User: A tryptophan sits among alanines, valines and leucines on a helical face of bacteriohemerythrin from Variovorax, and a 91-residue minibinder is modelled against that face.

Target sequence: MGSATSTSAAFAWTDDLRLGWAPMDAIHEEFVELVRSLLSALPEEISEKLQAIRTHTEQHFAEEERWMDESGFPARSCHAEEHAAVLASMAGVTRKVAAGHVEAARDLARALIDWFPSHAGYLDSALAQWLCKQHLGGQPVVLRRSIAAPSQLTPETLGIQAC

Starting binder: SELEKVIKKAKKNVKDEDDIDEAFDEIEEYFKKNYDVDKKELEKYKKKYKKRFRKKLKKAKKSGDPKDEEEAYSNLRMFAYVVYFLDVFTN

This is the structural model for those sequences.
């Protein structure tokens, strides 16, 4: 059974995942790379790589939820509940790996590959557009980074710019 | 993904409150068929998100606001992904 022609090893950062809010795009690119790394991990690497993506994801979701709270984003609850479920799954898989069931980590990586494009496209895209409208006064497009316009918004915008 | 197809079909089939039960049952059946899920936990999440769906749909009908309608329908997606990540990977 030859199923290697269209594998999850093709999960990679592409322009299709770019949402146009630079701090979020940066965090998402790191997330994609960590998922790829976990999927291809040797058995002895799994525990360390699982911890790395778990730590990143905790920070990643905390940042997005902070952006939602500070900007008054109206669709917070469904966004945050998916975040909480993903984090809980990482905790559960960590326990399974500690118990010797290292293949649970690869199953989680495959689930994240299935989940992330939909999450980003439906939920994070709406947040990115909301943030760009409030901070940059326009649509989230890549070329807006080259404008380098002075921020007329909050200190959070200046901090994001440093990212 | 196959789960996204099930969610899309379930959303399309909801026309009124009587259809809500069938939509959540369709997602529940997907998990029972494809995964070894804890039936008690599955029923708990189905009940939670179905109740929230009904509440939000009543609000959307009153307001006529498309954002309220989208919030109501998001409960199908949330049921599906909460079960996916919590039941499949933690049990």
């Amino acid at each position: 059974m030859g199923s290697a022609t269209s594998t999850s090893a093709a999960f990679a950062w592409t322009d299709d995942l770019r949402l146009g809010w630079a701090p979020m795009d940066a965090i998402h690119e790191e997330f994609v790379e960590l998922v790829r790394s976990l999927l291809s991990a040797l058995p002895e690497e799994i525990s360390e790589k699982l911890q790395a993506i778990r730590t990143h994801t905790e920070q990643h979701f905390a940042e997005e939820e902070r952006w939602m709270d500070e900007s008054g984003f109206p669709a917070r609850s469904c966004h945050a509940e998916e975040h909480a479920a993903v984090l809980a799954s990482m905790a559960g898989v960590t326990r399974k790996v500690a118990a010797g069931h290292v293949e649970a980590a690869r199953d989680l990586a495959r689930a994240l590959i299935d989940w992330f494009p939909s999450h980003a496209g439906y939920l994070d895209s709406a947040l990115a557009q909301w943030l760009c409208k409030q901070h940059l006064g326009g649509q989230p497009v890549v070329l807006r980074r080259s404008i380098a316009a002075p921020s007329q918004l909050t200190p959070e915008t200046l901090g994001i710019q440093a990212c | 993904s196959e789960l996204e197809k099930v969610i899309k079909k379930a959303k399309k089939n909801v026309k009124d409150e009587d259809d809500i039960d069938e939509a959540f049952d369709e997602i529940e059946e997907y998990f029972k068929k494809n995964y070894d899920v804890d039936k008690k936990e599955l029923e708990k999440y189905k009940k939670k998100y179905k109740k929230r769906f009904r509440k939000k749909l009543k609000k959307a009908k009153k307001s006529g606001d498309p954002k309220d309608e989208e919030e109501a329908y998001s409960n199908l997606r949330m049921f599906a992904y909460v079960v996916y990540f919590l039941d499949v990977f933690t049990n």

How do they meet?

Reply: Nothing here is measured in a lab: every structure and effect is computed. The tryptophan is target W115. The binder's fourth helix lays Y81, Y84, F85 and F89 along the surface around it, while the third helix reaches target E81 and the first reaches target S118. Each candidate is compared with the template, the best design so far.

User: Is binding to the target diminished in the F85I variant?

Reply: Yes, it is predicted to be greatly diminished. In the fourth helix, binder F85 rests against target A85, V86, S89, A111, L112 and W115. With isoleucine, the model cannot place the binder reliably. A shorter, branched side chain probably cannot fill the space the flat ring occupies.

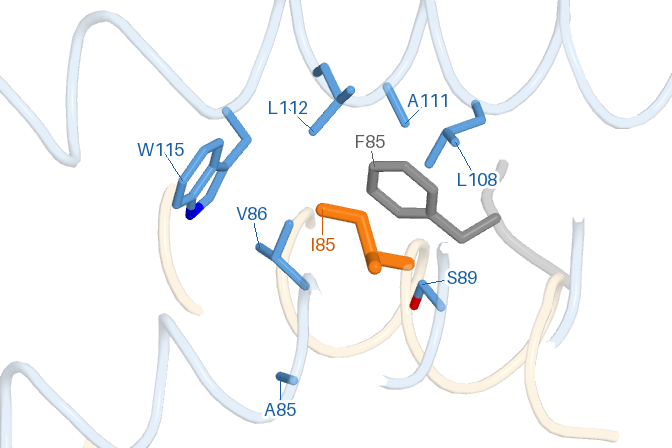
F85I beside target V86, L112 and W115, with the old side chain gray, the new one orange and target residues blue. Only one of the repeated predictions is pictured each time, with dashes for its possible hydrogen bonds; the text follows the consensus of the predictions, so the two can differ.

User: Evaluate the effect of R77F on the binder's affinity for the target.

Reply: Predicted affinity increases. Binder R77, in the fourth helix, forms a salt bridge with target E82 and a hydrogen bond to S118. Phenylalanine trades these for packing against target W115, S118, H119 and Y122, an aromatic neighbourhood that plausibly suits a ring. The binder also shifts, bringing its S1 and E4 to target D114 and its Y45 to target E81. This becomes the template.

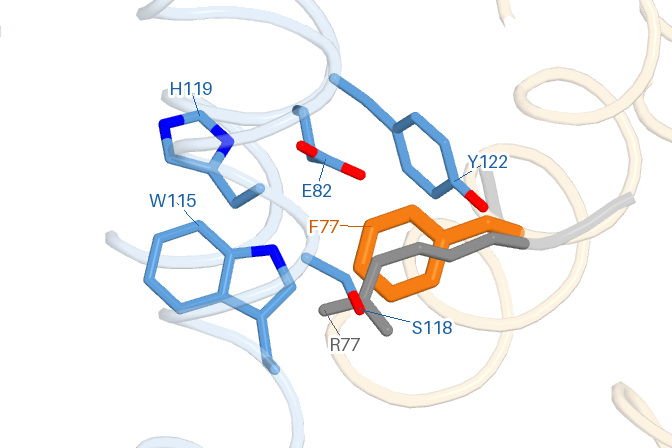
R77F among target E82, W115, S118, H119 and Y122, with the old binder laid onto the new pose.

User: What is your best estimate: does L86E strengthen, weaken or preserve binding?

Reply: It weakens it, by this estimate. Both side chains touch target A85 from the fourth helix, but an alanine methyl offers nothing to a carboxylate, which may explain the loss. Binder F77 gains contact with target E82, while binder Y45 leaves target E81. Leucine stays.

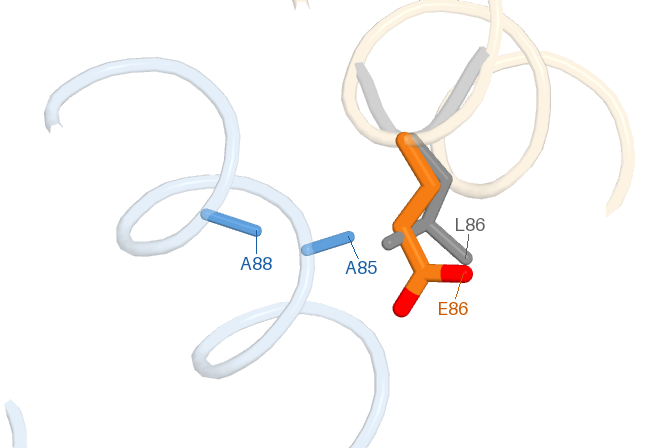
L86E near target A85 and A88.

User: True or false: K55Q/K59M/F85Q would cost the binder some of its binding.

Reply: True, a great deal is predicted to be lost, and no dependable pose remains. Neither third-helix lysine has a lasting target contact, whereas F85 is surrounded by mostly nonpolar target residues. A polar amide there is the likeliest cause, though the substitutions are not separated.

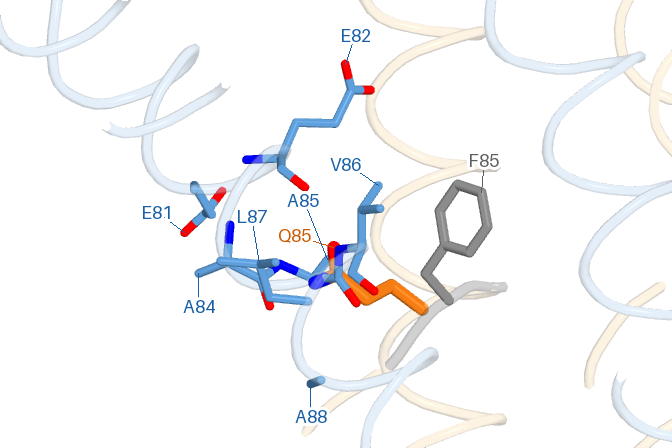
F85Q near target A85, V86 and L87, with the variant laid onto the earlier design's pose.

User: Is binding diminished in the K55N variant?

Reply: No, it is predicted to be essentially undiminished. Neither lysine nor asparagine engages the target consistently from this third-helix position, so the charge seems dispensable. With no gain, the template keeps K55.

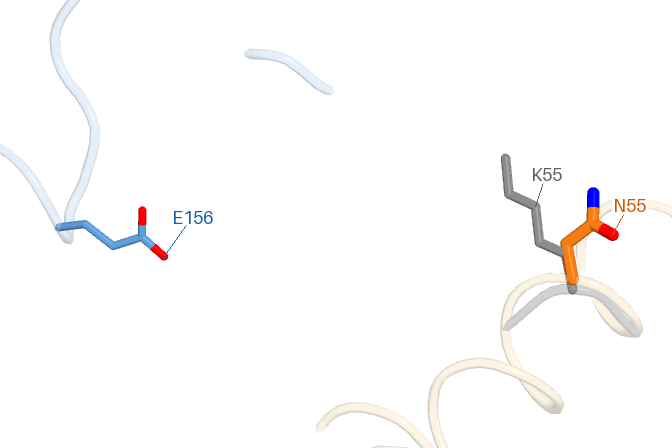
K55N with target E156.

User: How does K11Y affect affinity?

Reply: Computed affinity decreases sharply. Binder K11, in the first helix, only grazes target Y122, and tyrosine finds no stable partner. The pose shifts: binder R52 gains a salt bridge to target E81, but F77 leaves target W115 and Y45 leaves target E81. The rearrangement may matter more than the faint lysine contact. The substitution is dropped.

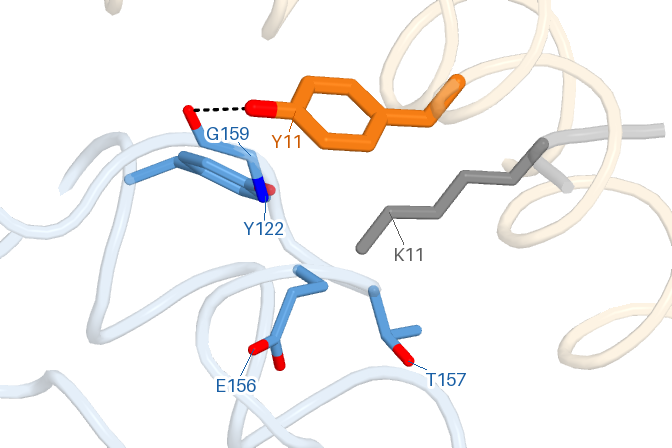
K11Y with target Y122, E156, T157 and G159.

User: Would you expect F89W to strengthen, weaken or preserve binding?

Reply: I expect it to weaken binding severely. Near the end of the fourth helix, binder F89 fits against target S89, V93, D107, L108 and A111. Tryptophan leaves the placement of the binder uncertain, suggesting that its double ring is too large for that spot.

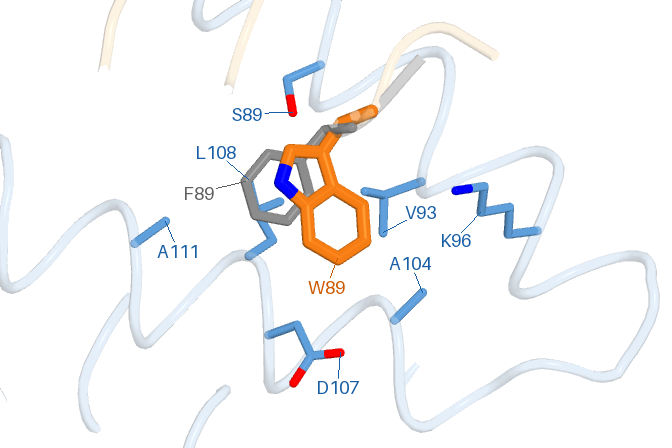
F89W among target S89, V93, D107, L108 and A111.

User: True or false: E4L/I7A/D68E would cost the binder some binding.

Reply: False; it gains binding in the prediction. In the first helix, L4 lies against target D114 as E4 did, but without pairing two negative charges. Position 7 has no persistent contact before or after, and E68, in the fourth helix, now brushes target Q161.

Elsewhere, binder R52 trades target C78 for a salt bridge with E81, K56 hydrogen-bonds to target Q161, and M78 meets target E82. Binder Y45 and F77 lose target E81 and W115, respectively. Relief of repulsion is plausible, but no single substitution can take the credit. All three enter the template.

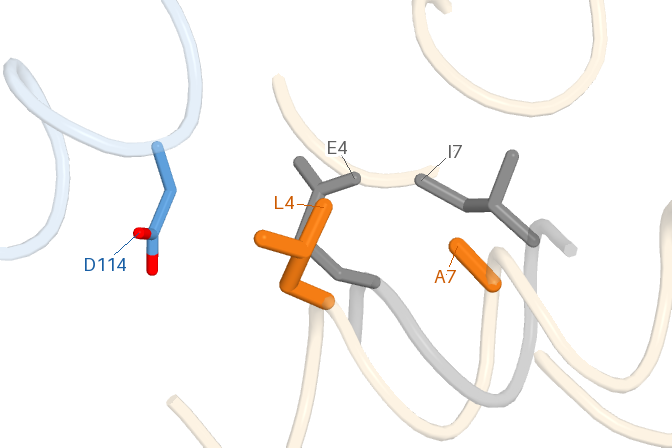
E4L and I7A with target D114.

User: Is binding diminished in the F85P variant?

Reply: Yes, drastically, in the model, which finds no convincing complex. Proline removes the ring that reaches target V86, L108, L112 and W115. It also lacks a backbone amide hydrogen and probably distorts the fourth helix.

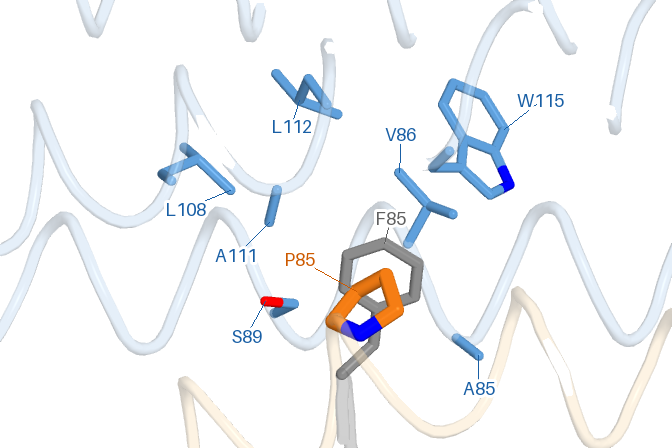
F85P facing target V86, L108, L112 and W115.

User: Evaluate the effect of F85Y on affinity.

Reply: Predicted affinity falls steeply, and the binder has no trustworthy pose. Tyrosine keeps the ring but adds a hydroxyl, which probably finds neither room nor a partner among target V86, L108 and L112. With the other substitutions here, this suggests a pocket selective for both shape and nonpolar character.

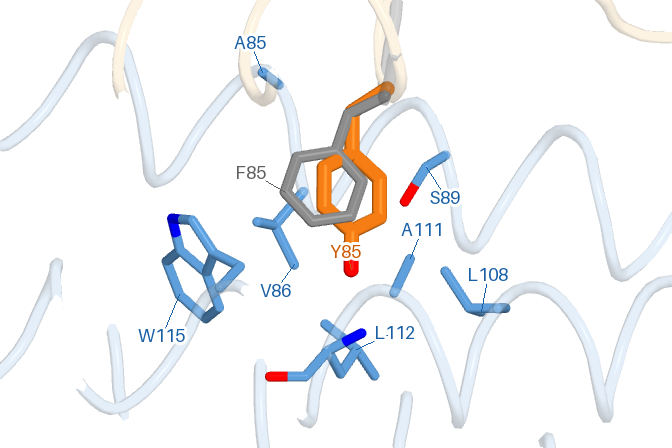
F85Y among target V86, L108, L112 and W115, with the variant laid onto the earlier design's pose.

User: By your estimate, does Y45T/L86V/F89W strengthen, weaken or preserve binding?

Reply: It weakens it greatly, by this estimate. Third-helix position 45 has no regular target contact with either residue, and V86 loses leucine's hold on target A85. Binder W89 touches target S89 and G92, giving up V93, D107, L108 and A111. Hydrogen bonds from binder K56 to target Q161 and from the T90 backbone to target R95 also disappear. F89W is damaging alone, so it could account for much of this.

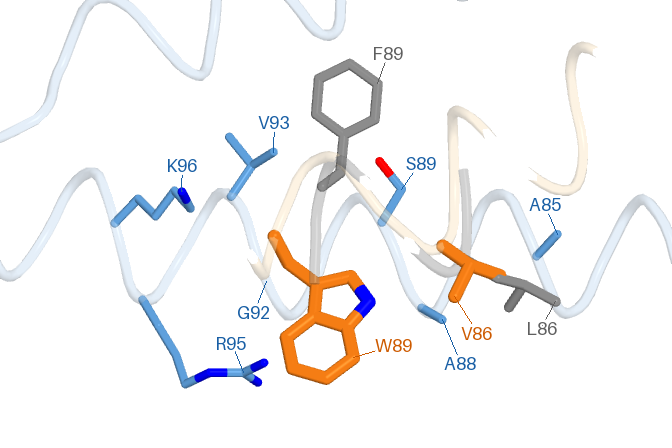
F89W and L86V near target A85, S89, G92 and V93.

User: True or false: F85I/L86Q/F89W would cost the binder some binding.

Reply: True; the computed loss is large, and no pose is credible. These fourth-helix positions cover the patch from target A85 and V93 across to W115. F85I and F89W each fare badly alone, so the result says little about glutamine at 86.

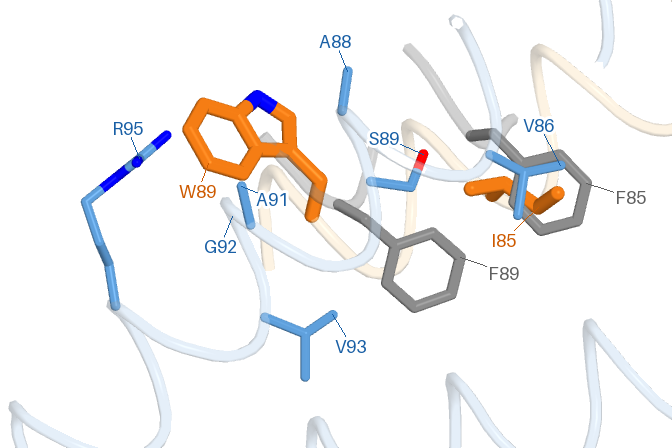
F89W and F85I near target V86, S89, G92 and V93.

User: Is binding diminished in the Y45P variant?

Reply: Yes, it is predicted to drop heavily, with no secure placement. Binder Y45 has no lasting target contact in this template, so contacts do not explain it. Proline may disrupt the third helix, which presents R52 and K56 to the target.

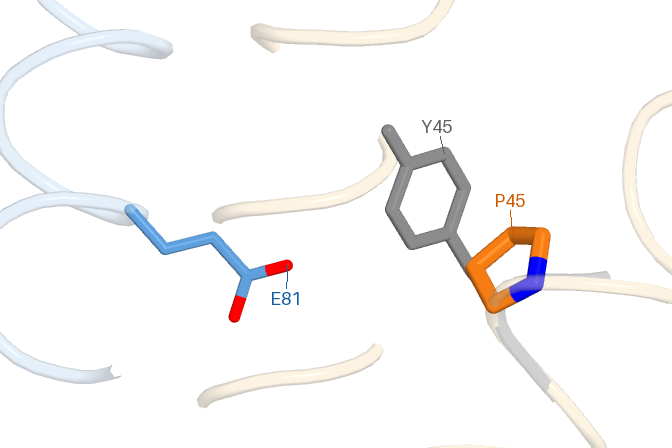
Y45P near target E81, with the variant laid onto the earlier design's pose.

User: What effect does E68H have on affinity?

Reply: It has no discernible effect on predicted affinity. Binder E68 only skims target Q161, while histidine packs against it and forms a hydrogen bond. Q161 lies in a loop near the target's C-terminus, where an exposed bond may be worth little. The template keeps E68.

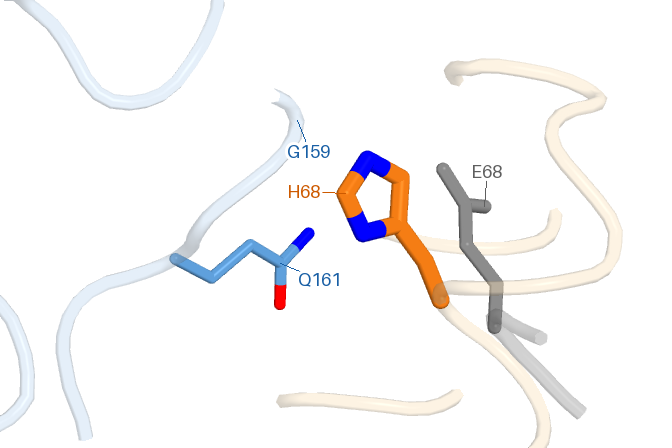
E68H beside target G159 and Q161.

User: Do you estimate that S1H strengthens, weakens or preserves binding?

Reply: My estimate is that it weakens it. At the binder's N-terminus, S1 hydrogen-bonds to target D114 through both backbone and side chain. Histidine keeps only the backbone bond, and the distant link from binder T90 to target R95 is also lost. The small hydroxyl seems better placed for the carboxylate, and serine stays.

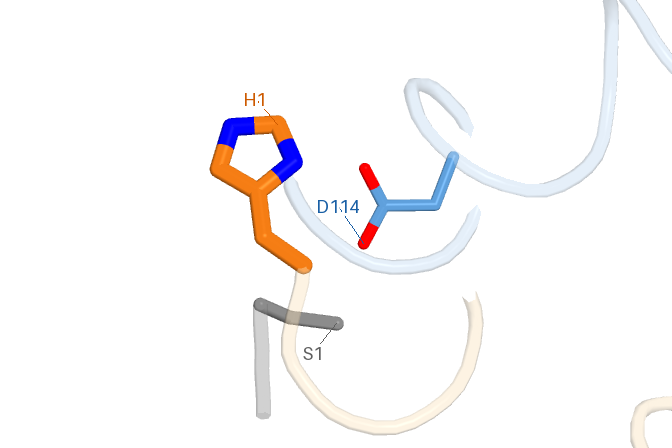
S1H beside target D114.

User: True or false: M78I would cost the binder some binding.

Reply: True, binding is predicted to suffer. From the fourth helix, M78 reaches target E82 and L123, whereas isoleucine touches S118 instead. Binder Y81 gains target A111, but binder R52, K56 and V88 lose polar links to target E81, Q161 and K96, respectively. Methionine's longer, flexible chain probably seats the helix better, and it is retained.

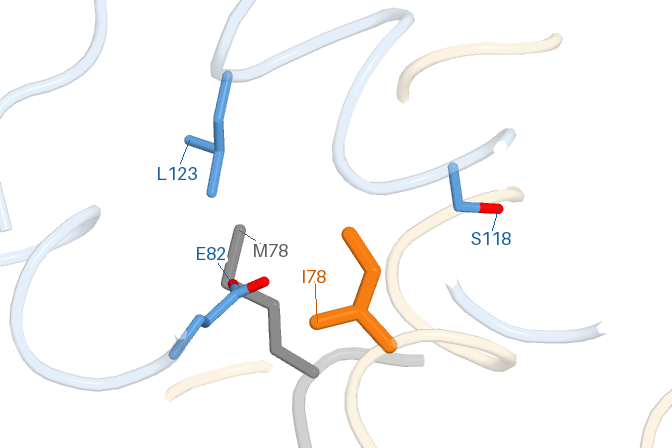
M78I among target E82, S118 and L123.

User: Is binding diminished in the K56Y variant?

Reply: Yes, diminished, according to the prediction. Binder K56, in the third helix, hydrogen-bonds to target Q161 and the backbone of A162. Tyrosine keeps the A162 bond but merely rests on Q161, and binder R52 picks up target C78. The added packing apparently does not replace the flexible amine, so lysine stays.

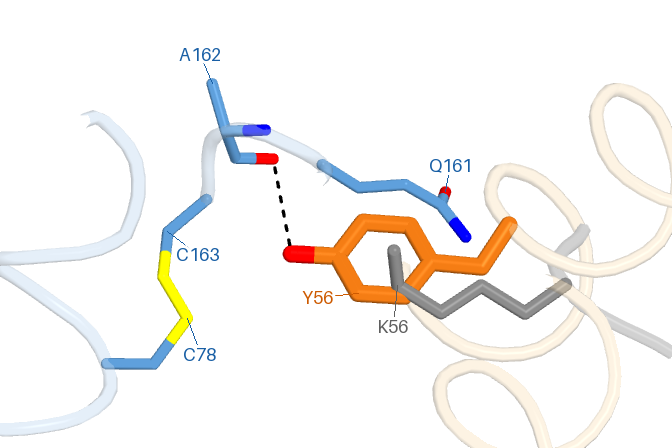
K56Y near target C78, Q161, A162 and C163.

User: Evaluate the effect of T90A on affinity.

Reply: Predicted affinity increases. At the end of the fourth helix, alanine keeps threonine's packing on target A88 and its backbone hydrogen bond to R95. Binder F89 gains a backbone bond to target K96, although F85 loses target A111. A smaller side chain that favors helices may let this end settle better. It joins the template.

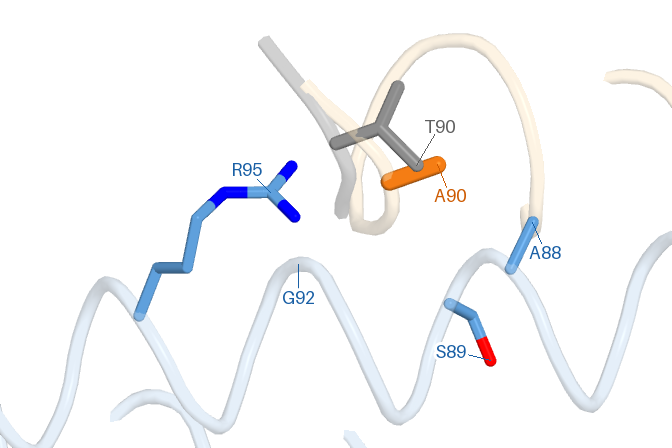
T90A near target A88, S89, G92 and R95.

User: Which design is best overall?

Reply: The one carrying E4L/I7A/D68E/R77F/T90A. Its predicted binding is far better than the starting design's, and its interface is modelled with confidence.

Final binder: SELLKVAKKAKKNVKDEDDIDEAFDEIEEYFKKNYDVDKKELEKYKKKYKKRFRKKLKKAKKSGDPKEEEEAYSNLFMFAYVVYFLDVFAN

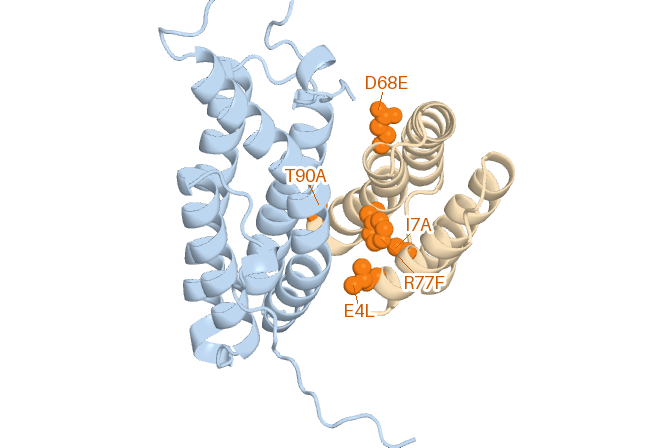
The whole final complex, with the target pale blue, the binder pale orange and side chains that differ from the start as orange spheres.

User: What does this target want from a binder?

Reply: The predictions favor a helix with closely fitted nonpolar side chains. Binder F85 sits against target V86, L108, L112 and W115, and binder F89 against target V93, L108 and A111, with binder Y81 and Y84 alongside. Leucine suits position 86, methionine 78 and alanine 90. Phenylalanine is preferred to arginine at 77, although its packing on target W115 does not persist in the final design.

Around that core, the models favor serine at position 1 for target D114 and lysine at 56 for target Q161 and A162. Binder K48, Y49 and R52 meet target E81, and the backbone of binder residues 88 to 90 bonds to target R95 and K96. Positions 55 and 68 tolerate the polar alternatives tried.

The predictions argue against replacing F85, even with tyrosine, against tryptophan at 89 and against glutamate at 86. They also disfavor tyrosine at 11 and proline at 45, positions that matter despite having little direct contact with the target.